Designing a nanobody against a Hyalangium pilus assembly protein

The target is a pilus assembly protein N-terminal domain-containing protein from Hyalangium.

Target sequence: MKKLIRSTLLAVSLFSVPVFAEENAKPAPEAKVETVTVRAGNSKSLNVPGLTKLALGNVEFAEVSTPGGNLIRIEGLKAGETTLLVWTGSGKRKEYRIVVQP

Starting nanobody, numbered sequentially rather than by an antibody scheme: EVQLLESGGGLVQPGGSLRLSCAASGRTIGLLKMAWFRQAPGKERELVSEINKYGNAKYADSVKGRFTISRDNSKNTLYLQMNSLKPEDTAVYYCNAEYRDGGIYDFYWGQGTLVTVSS

Predicted starting complex, target first:
Amino acid sequence: MKKLIRSTLLAVSLFSVPVFAEENAKPAPEAKVETVTVRAGNSKSLNVPGLTKLALGNVEFAEVSTPGGNLIRIEGLKAGETTLLVWTGSGKRKEYRIVVQP
Amino acid sequence: EVQLLESGGGLVQPGGSLRLSCAASGRTIGLLKMAWFRQAPGKERELVSEINKYGNAKYADSVKGRFTISRDNSKNTLYLQMNSLKPEDTAVYYCNAEYRDGGIYDFYWGQGTLVTVSS
């Protein structure tokens, strides 16, 4: 259960600085986010060697399990979208967008 | 912070029995989904059996009817009773635990215990 207040307060209250448009700024590089699509009632698997931790943003839409130790099985529960963060033993983190279709 | 320590492996003749133990520390096993995996030489690691925090167990087809997973919450220990052992059951057996808090999952492995089934 995440509270937006904590993040918002840190970002907003300290730094009401006039922002100049950065004319030469490239679009901020977006973290590469892979999309995984699954129908409600069905599953898909991701192979993640060295898996140590994962975080699923909203457990109402999807459920995860790890049947082989290196596999993340994603079951769609109800139509919607959520985020899956995955950590490995090397310390790398990867983000997935999970889309559950009716 | 969950630590898992397997024991009970050894050499046994075909048709024999062994009981593996996995002592857990750091958390009570009643909060964990726990499992046994095994890896034979030259093969990939495979799930043998798992038990969820509610006590519901699942088994690989190759061990159904011969192996029983159980736990004793008072000793914080997971067990695998292995009966009617066959040479193909020879492997290093690993204890695995999963702690889930909402959408956050932490995974823990023991170092393994060797089971050899041979004449």
């Amino acid at each position: 259960m995440k509270k937006l207040i904590r993040s918002t307060l840190l970002a907003v209250s300290l730094f009401s600085v006039p922002v100049f448009a950065e004319e030469n700024a490239k679009p901020a590089p977006e973290a590469k986010v892979e999309t995984v699509t699954v129908r409600a009632g069905n599953s898909k698997s991701l192979n993640v060697p060295g898996l140590t931790k994962l975080a699923l943003g909203n457990v109402e839409f999807a459920e995860v399990s790890t049947p082989g130790g290196n596999l993340i099985r994603i079951e769609g529960l109800k139509a919607g979208e959520t985020t899956l963060l995955v950590w490995t033993g090397s310390g790398k983190r990867k983000e997935y967008r999970i889309v559950v279709q009716p | 912070e969950v630590q898992l320590l397997e024991s009970g492996g050894g050499l046994v003749q075909p048709g024999g029995s062994l009981r593996l133990s996995c002592a857990a520390s750091g958390r009570t096993i009643g909060l964990l989904k726990m499992a046994w995996f095994r890896q034979a030489p030259g093969k990939e690691r495979e799930l043998v059996s798992e038990i969820n925090k509610y006590g519901n167990a699942k088994y690989a087809d190759s061990v159904k009817g011969r192996f029983t997973i159980s736990r004793d919450n008072s000793k914080n220990t997971l067990y695998l009773q292995m009966n009617s052992l066959k040479p193909e059951d020879t492997a290093v057996y690993y204890c695995n635990a999963e702690y889930r808090d909402g959408g956050i999952y932490d995974f823990y492995w023991g170092q393994g215990t060797l089971v050899t089934v041979s004449s």

Every structure and binding effect described here is computed, and none is measured.

Step 1. Problem: In the binder's CDR3 loop, Glu98 grazes target Thr66, and Gly103 shares a backbone hydrogen bond with target Leu56. Binder Phe107 bonds likewise to target Thr52 and rests against Leu51 through Leu54 and Thr66. Relative to the start, would E98D, G103S and F107L be expected to raise or lower binding? Solution: Lower it greatly, most likely. No reliable bound structure emerges, so contacts cannot explain the loss. The start remains the running best.

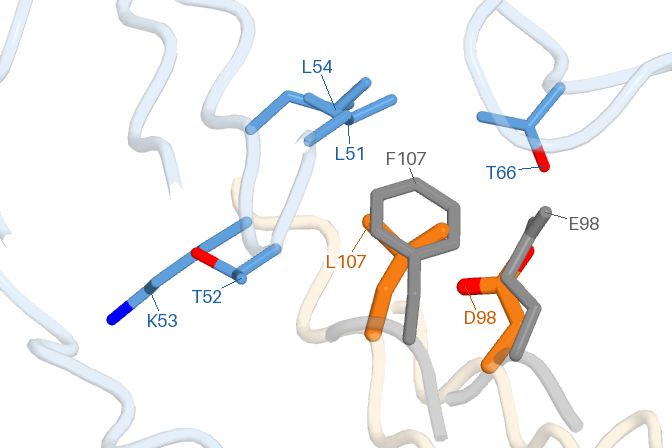
F107L and E98D near target Leu51 through Leu54 and Thr66, with old side chains gray, new ones orange and target residues blue. Only one of the repeated predictions is pictured each time, with dashes for its possible hydrogen bonds; the discussion ignores those that don't recur across predictions.

Step 2. Problem: Binder Asp101 has no stable contact, Ile104 brushes target Lys53 through Ala55, and binder Tyr105 lies against target Leu54 and Val64, bonding to Leu54's backbone. Is the D101R, I104V, Y105I variant predicted to bind worse than the running best? Solution: No, better, and all three edits carry forward. Val104 settles against target Ala55, Ile105 keeps target Leu54 but loses Val64, and Arg101 finds no steady partner. Binder Glu98 and Arg100 gain hydrogen bonds to target Thr66 and the Val64 backbone, respectively, while framework Phe37 leaves target Pro67. Beta-branched side chains such as isoleucine favor extended backbones, which may help CDR3 pair with the target's strand.

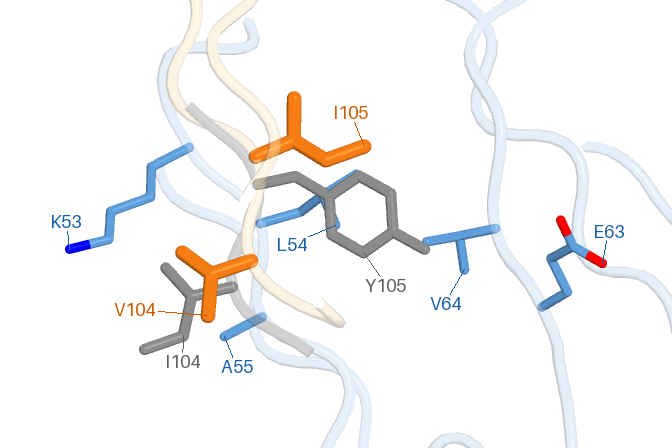
Y105I and I104V near target Lys53, Leu54, Ala55 and Val64.

Step 3. Problem: Binder Gly103, Val104 and Ile105 run alongside target Leu56, Ala55 and Leu54, respectively. If the running best acquires G103F, V104P and I105L, which direction would predicted binding move? Solution: Sharply downward, with no dependable placement on the target. Proline constrains the backbone and phenylalanine adds bulk, so either might disturb the strand pairing.

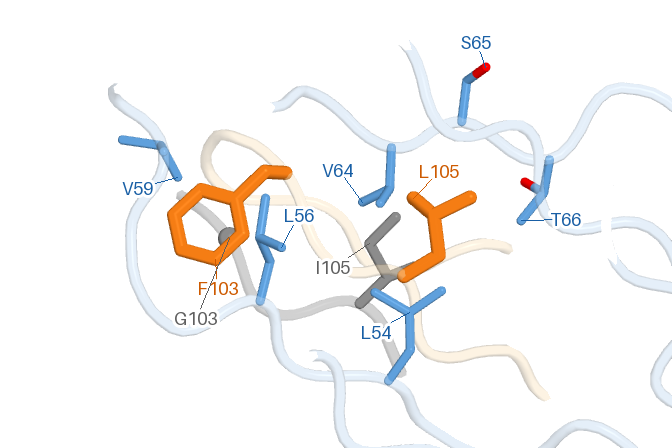
I105L and G103F overlaid on the earlier pose, near target Leu54, Leu56 and Val64.

Step 4. Problem: Binder Gly103, Ile105 and Phe107 form backbone hydrogen bonds with target Leu56, Leu54 and Thr52. Is the G103A, I105N, F107Y variant going to bind worse? Solution: Yes, much worse by prediction, and its position is uncertain. Asparagine would put a polar amide against nonpolar target Leu54, one plausible cost among three edits.

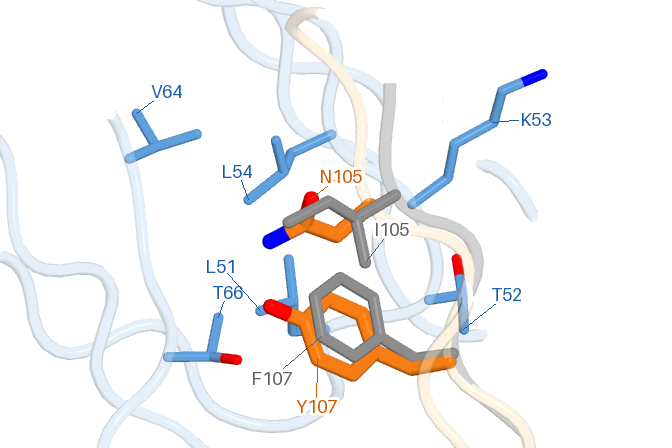
F107Y and I105N overlaid on the earlier pose, near target Leu51, Leu54 and Val64.

Step 5. Problem: Binder Glu98 hydrogen-bonds to target Thr66, while binder Gly103 and Ile105 pair with target Leu56 and Leu54. Would E98D, G103S and I105L be expected to raise or lower binding? Solution: Lower it substantially, leaving no trustworthy complex. Aspartate keeps the charge but is one carbon shorter, so it may fall short of Thr66.

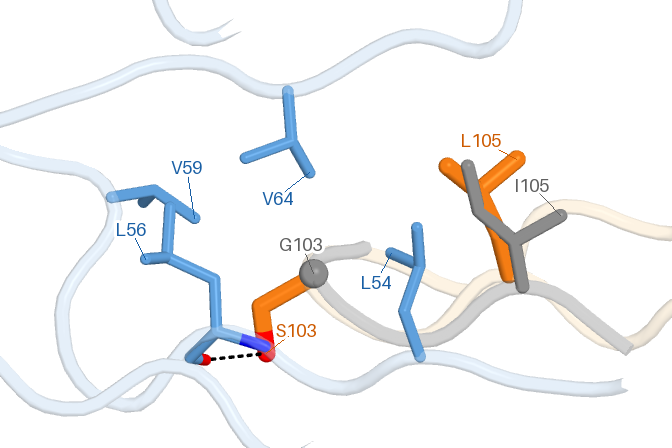
I105L and G103S near target Leu54, Leu56, Val59 and Val64.

Step 6. Problem: Binder Glu98 bonds to target Thr66, and binder Ile105 and Phe107 both lean on target Leu54. Is the E98Q, I105L, F107Y variant predicted to bind worse than the running best? Solution: Yes, far worse, and it cannot be placed with confidence. Each edit looks conservative, yet together they remove a charge, move a branch and add a hydroxyl, perhaps too much for a close fit.

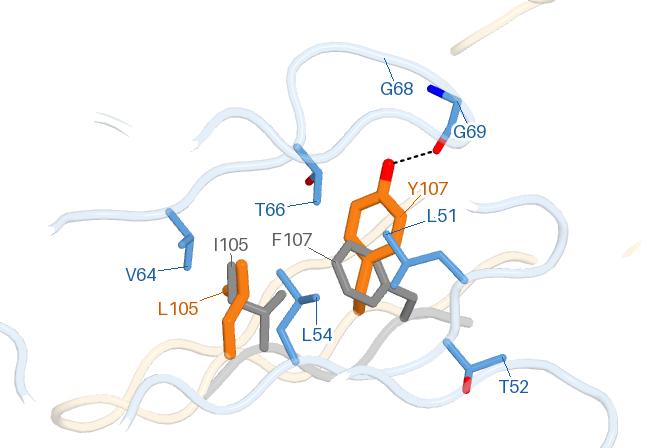
F107Y and I105L near target Leu51, Leu54, Val64 and Thr66.

Step 7. Problem: The binder's compact Gly103, Val104 and Ile105 line target Leu54 through Leu56. If the running best takes on G103Y, V104H and I105H, where would predicted binding go? Solution: Steeply downward, with no clear binding arrangement. Three consecutive rings with polar groups may suit this small, nonpolar stretch poorly.

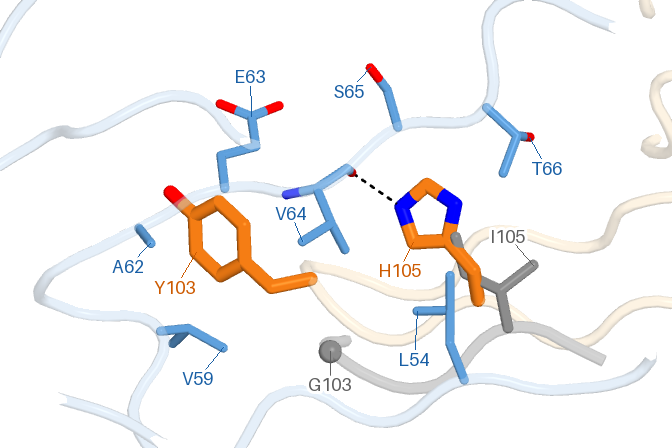
G103Y and I105H near target Leu54, Val59 and Val64.

Step 8. Problem: Lys33 in CDR1 skims target Thr66, while binder Ile105 and Phe107 cover target Leu54. Is the K33T, I105G, F107H variant going to bind worse? Solution: Yes, the predicted loss is large, and the contacts are unresolved. Glycine removes a side chain and histidine is more polar than phenylalanine, so hydrophobic packing probably suffers.

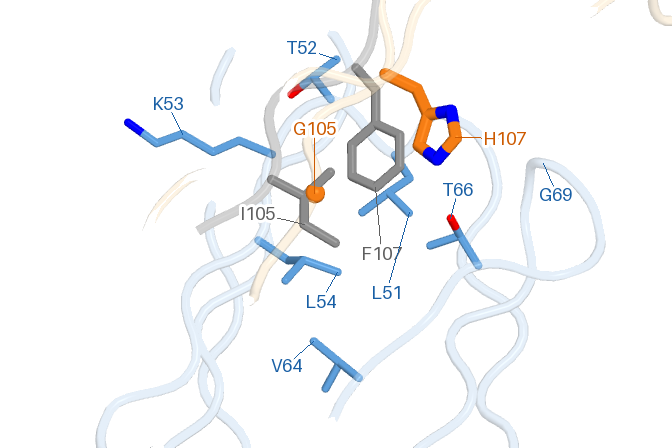
F107H and I105G overlaid on the earlier pose, near target Leu51, Leu54 and Thr66.

Step 9. Problem: Binder Lys33 only just reaches target Thr66, while binder Gly103 and Val104 meet target Leu56 and Ala55. Would K33L, G103T and V104I be expected to raise or lower binding? Solution: Lower it markedly, with no convincing bound structure. Glycine allows backbone shapes that threonine resists, and the loop may need that freedom.

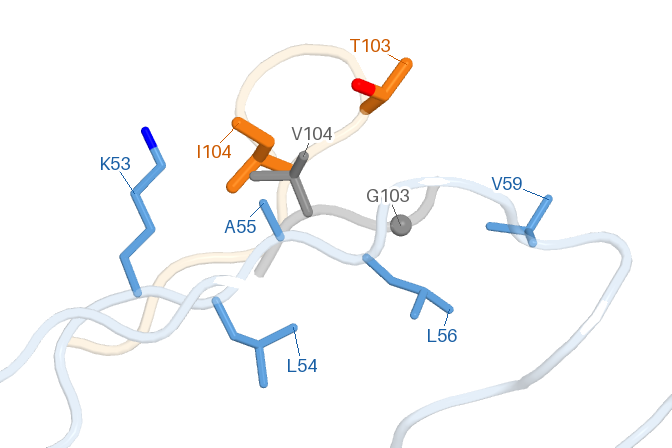
G103T and V104I overlaid on the earlier pose, near target Ala55, Leu56 and Val59.

Step 10. Problem: Binder Gly103 and Ile105 pair with target Leu56 and Leu54, and binder Phe107 spans target Leu51 through Leu54 and Thr66. Is the G103S, I105L, F107M variant worse at binding than the running best? Solution: Yes, it is predicted to be far worse. All three backbone bonds survive, and Ser103 even adds packing and another hydrogen bond with target Leu56. Met107 loses target Lys53 and Leu54, but contacts alone do not settle the cause; a strained or floppier loop is possible.

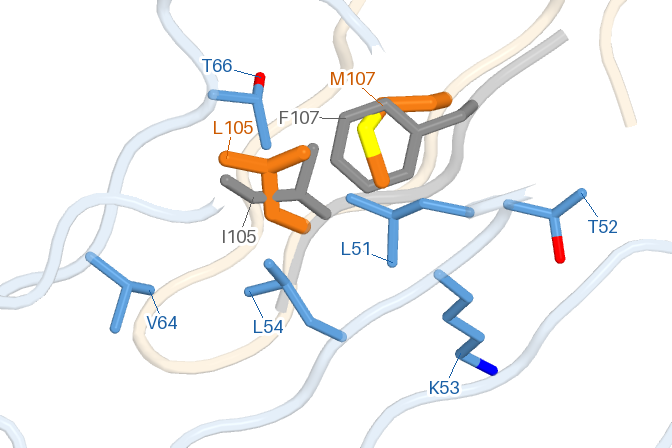
F107M and I105L near target Leu51 through Leu54, Val64 and Thr66.

Step 11. Problem: Binder Arg100 bonds to target Val64's backbone, and binder Asp106 and Phe107 both touch target Lys53. With R100F, D106L and F107L, which direction would predicted binding move? Solution: Far downward, with no settled position. Phenylalanine's side chain cannot donate arginine's hydrogen bond, and D106L removes a negative charge beside a lysine; either could contribute.

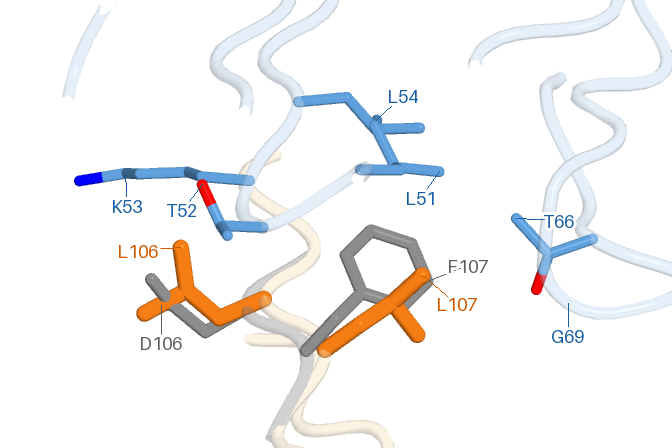
F107L and D106L overlaid on the earlier pose, near target Leu51, Lys53 and Thr66.

Step 12. Problem: Binder Arg100 and Val104 contact target Val64 and Ala55, while Phe107 nestles against target Leu51 and Leu54. Is the R100P, V104M, F107D variant going to bind worse? Solution: Yes, predicted binding falls heavily, and no credible complex appears. Burying aspartate among leucines is probably costly, and proline both restricts the loop and removes a hydrogen-bond donor.

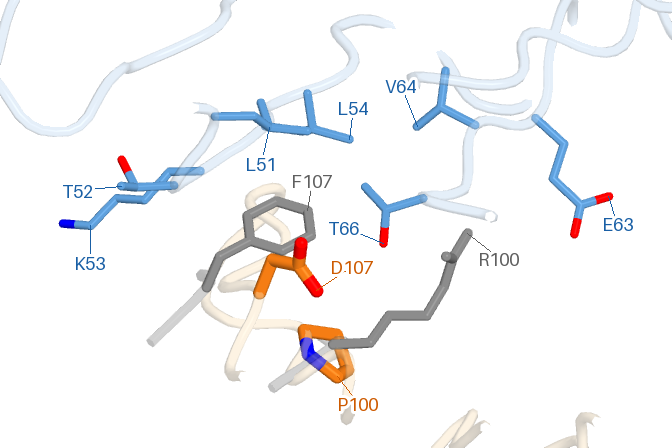
F107D and R100P near target Leu51, Leu54, Glu63 and Val64.

Step 13. Problem: Thr28 and Gly30 in CDR1 make no lasting target contact, while binder Phe107 covers target Leu51 through Leu54 and Thr66. Would T28S, G30S and F107I be expected to raise or lower binding? Solution: Raise it greatly, most likely, and this variant becomes the running best. Ile107 keeps target Leu51, Thr52 and Thr66, including the Thr52 backbone bond, but gives up Lys53 and Leu54. Binder Ile105 now reaches target Val64. A compact, beta-branched residue at 107 may let the strand seat better, although the serines, still without steady contacts, could help indirectly.

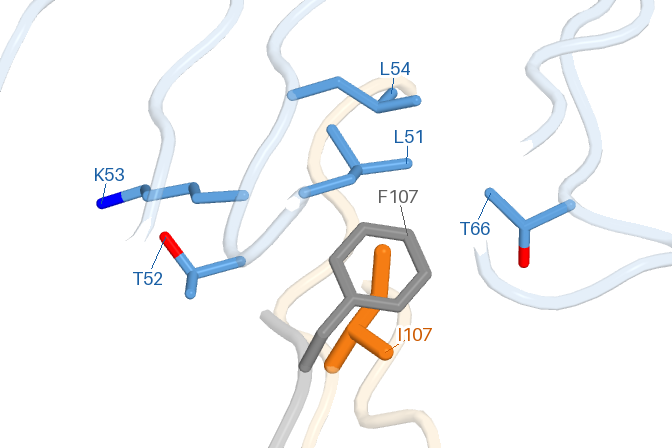
F107I near target Leu51 through Leu54 and Thr66.

Step 14. Problem: Binder Gly103, Ile105 and Ile107 supply the backbone bonds to target Leu56, Leu54 and Thr52. Is the G103V, I105L, I107P variant predicted to bind worse than the running best? Solution: Yes, much worse, with no reliable placement. Proline lacks a backbone amide hydrogen and fits strands poorly, so it may undo the pairing at Thr52.

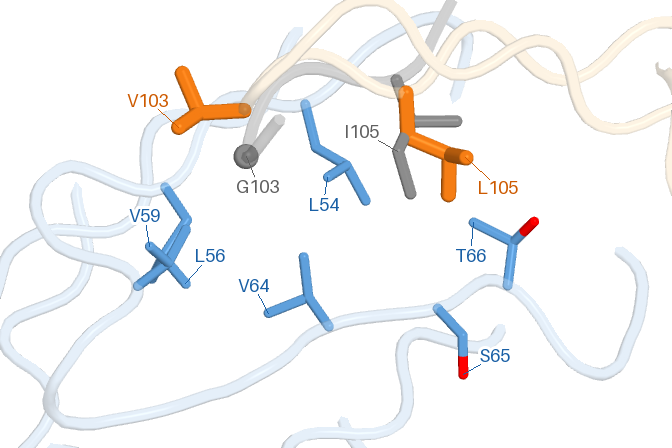
I105L and G103V near target Leu54, Leu56, Val59 and Val64.

Step 15. Problem: Binder Glu98 and Arg100 hydrogen-bond to target Thr66 and Val64, and binder Val104 rests on target Ala55. If the running best acquires E98Q, R100Y and V104L, which way would predicted binding move? Solution: Strongly downward. Gln98 bonds to target Thr66's side chain and backbone, Tyr100 bonds to that backbone and touches target Ser65, and Leu104 retains target Ala55. These contacts do not explain the drop, though losing the Val64 bond or the two charges might.

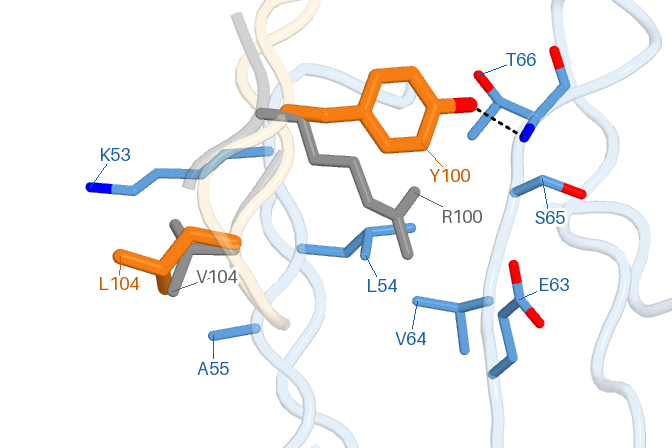
R100Y and V104L near target Ala55 and Glu63 through Thr66.

Step 16. Problem: Binder Arg100 and Ile105 both engage target Val64, while Ile107 fits against target Leu51, Thr52 and Thr66. Is the R100V, I105V, I107W variant going to bind worse? Solution: Yes, far worse in the prediction, and how it would sit is unclear. Tryptophan may crowd its site, while both valines may be too short to reach Val64.

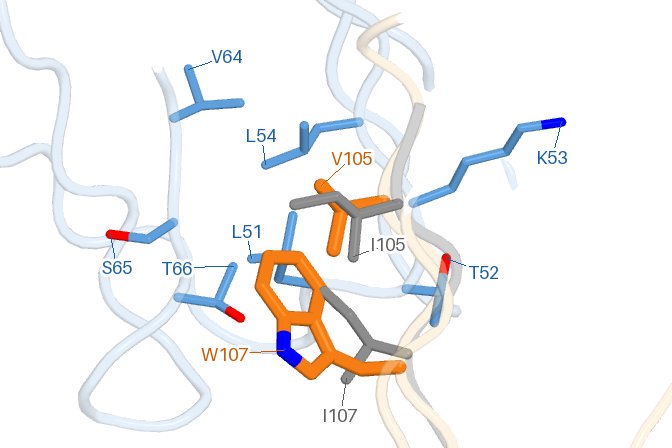
I107W and I105V overlaid on the earlier pose, near target Leu51, Val64 and Thr66.

Step 17. Problem: Ala57 in CDR2 has no regular target contact, Ile105 touches target Leu54 and Val64, and Ile107 touches target Leu51, Thr52 and Thr66. Would A57I, I105F and I107F be expected to raise or lower binding? Solution: Lower it, most likely. Ile57 finds no steady partner, Phe105 keeps the existing contacts, and Phe107 regains target Lys53 and Leu54. Binder Arg100 trades its bond to target Val64 for a salt bridge with Glu63. The rings may shift the loop, touching more of the target while fitting less well.

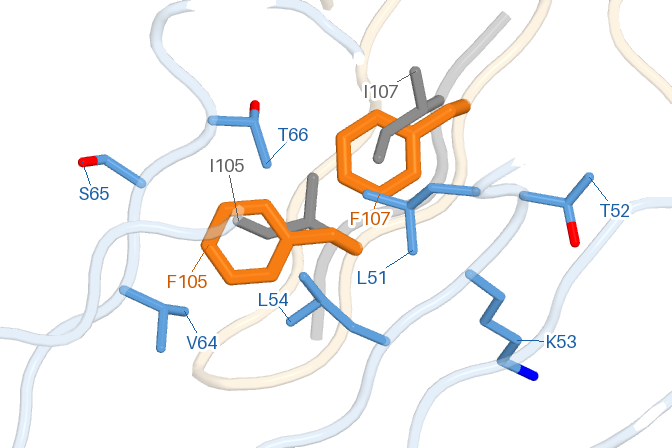
I107F and I105F near target Leu51 through Leu54 and Val64 through Thr66.

Step 18. Problem: Binder Gly103 bonds to target Leu56, Ile105 presses against target Leu54 and Val64, and Asp106 meets target Lys53. Is the G103E, I105V, D106N variant predicted to bind worse than the running best? Solution: Yes, by a wide margin. The backbone bonds hold, Glu103 adds packing against target Leu56, and Asn106 stays on target Lys53. However, Val105 misses target Val64, and binder Val104 slips off target Ala55. Thinner hydrophobic packing and the lost charge beside Lys53 are plausible causes.

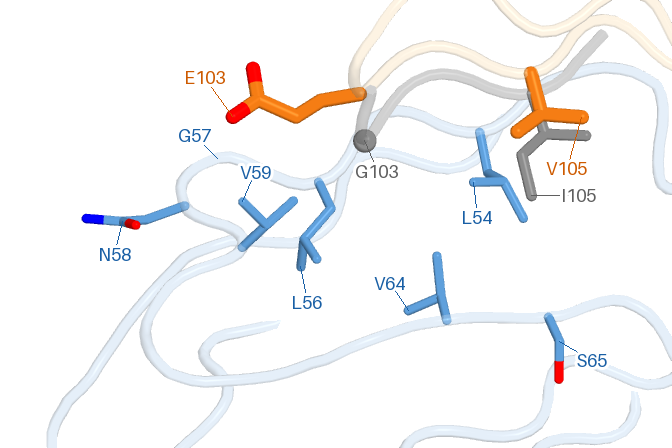
G103E and I105V near target Leu54, Leu56, Val59 and Val64.

Step 19. Problem: Ile29 in CDR1 lacks a stable target contact, while binder Ile105 and Ile107 pair with target Leu54 and Thr52. With I29S, I105F and I107F, which direction would predicted binding move? Solution: Sharply downward, with no dependable complex. The same phenylalanines keep a defined interface in step 17, so Ile29 may support the binder's own loops, though the variants also differ at position 57.

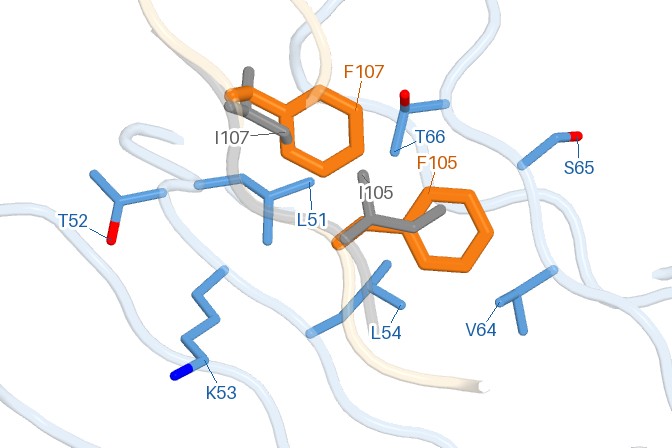
I107F and I105F overlaid on the earlier pose, near target Leu51, Leu54, Val64 and Thr66.

The overall best is the step 13 design, which carries T28S, G30S, D101R, I104V, Y105I and F107I. It has a confidently modelled interface and is predicted to bind far better than the start.

Final sequence: EVQLLESGGGLVQPGGSLRLSCAASGRSISLLKMAWFRQAPGKERELVSEINKYGNAKYADSVKGRFTISRDNSKNTLYLQMNSLKPEDTAVYYCNAEYRRGGVIDIYWGQGTLVTVSS

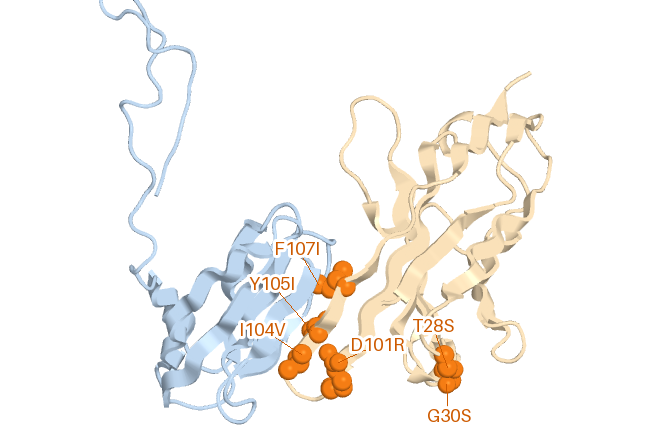
The whole final complex, with the target pale blue, the binder pale orange and side chains that differ from the start as orange spheres.

The predictions favor a CDR3 that lies along the target like an extra strand, with binder positions 103, 105 and 107 making backbone bonds to target Leu56, Leu54 and Thr52. They favor glycine at 103 and compact, beta-branched hydrophobic residues nearby: Val104 on target Ala55, Ile105 on target Leu54 and Val64, and Ile107 on target Leu51, Thr52 and Thr66. Around this core they favor charged side chains, with binder Glu98 bonding to target Thr66, Arg100 bonding to the target's Val64 backbone and Asp106 beside target Lys53. Framework Phe37 and Trp109 add aromatic packing against target Gly68 and Gly69.

The predictions disfavor every variant that replaces binder Gly103, Glu98, Arg100 or Asp106, brings proline into CDR3, or trades isoleucine at 105 or 107 for another residue, even the similar leucine or valine at 105. Because the edits come in groups, these preferences are inferred from combinations, and no single edit's effect is established.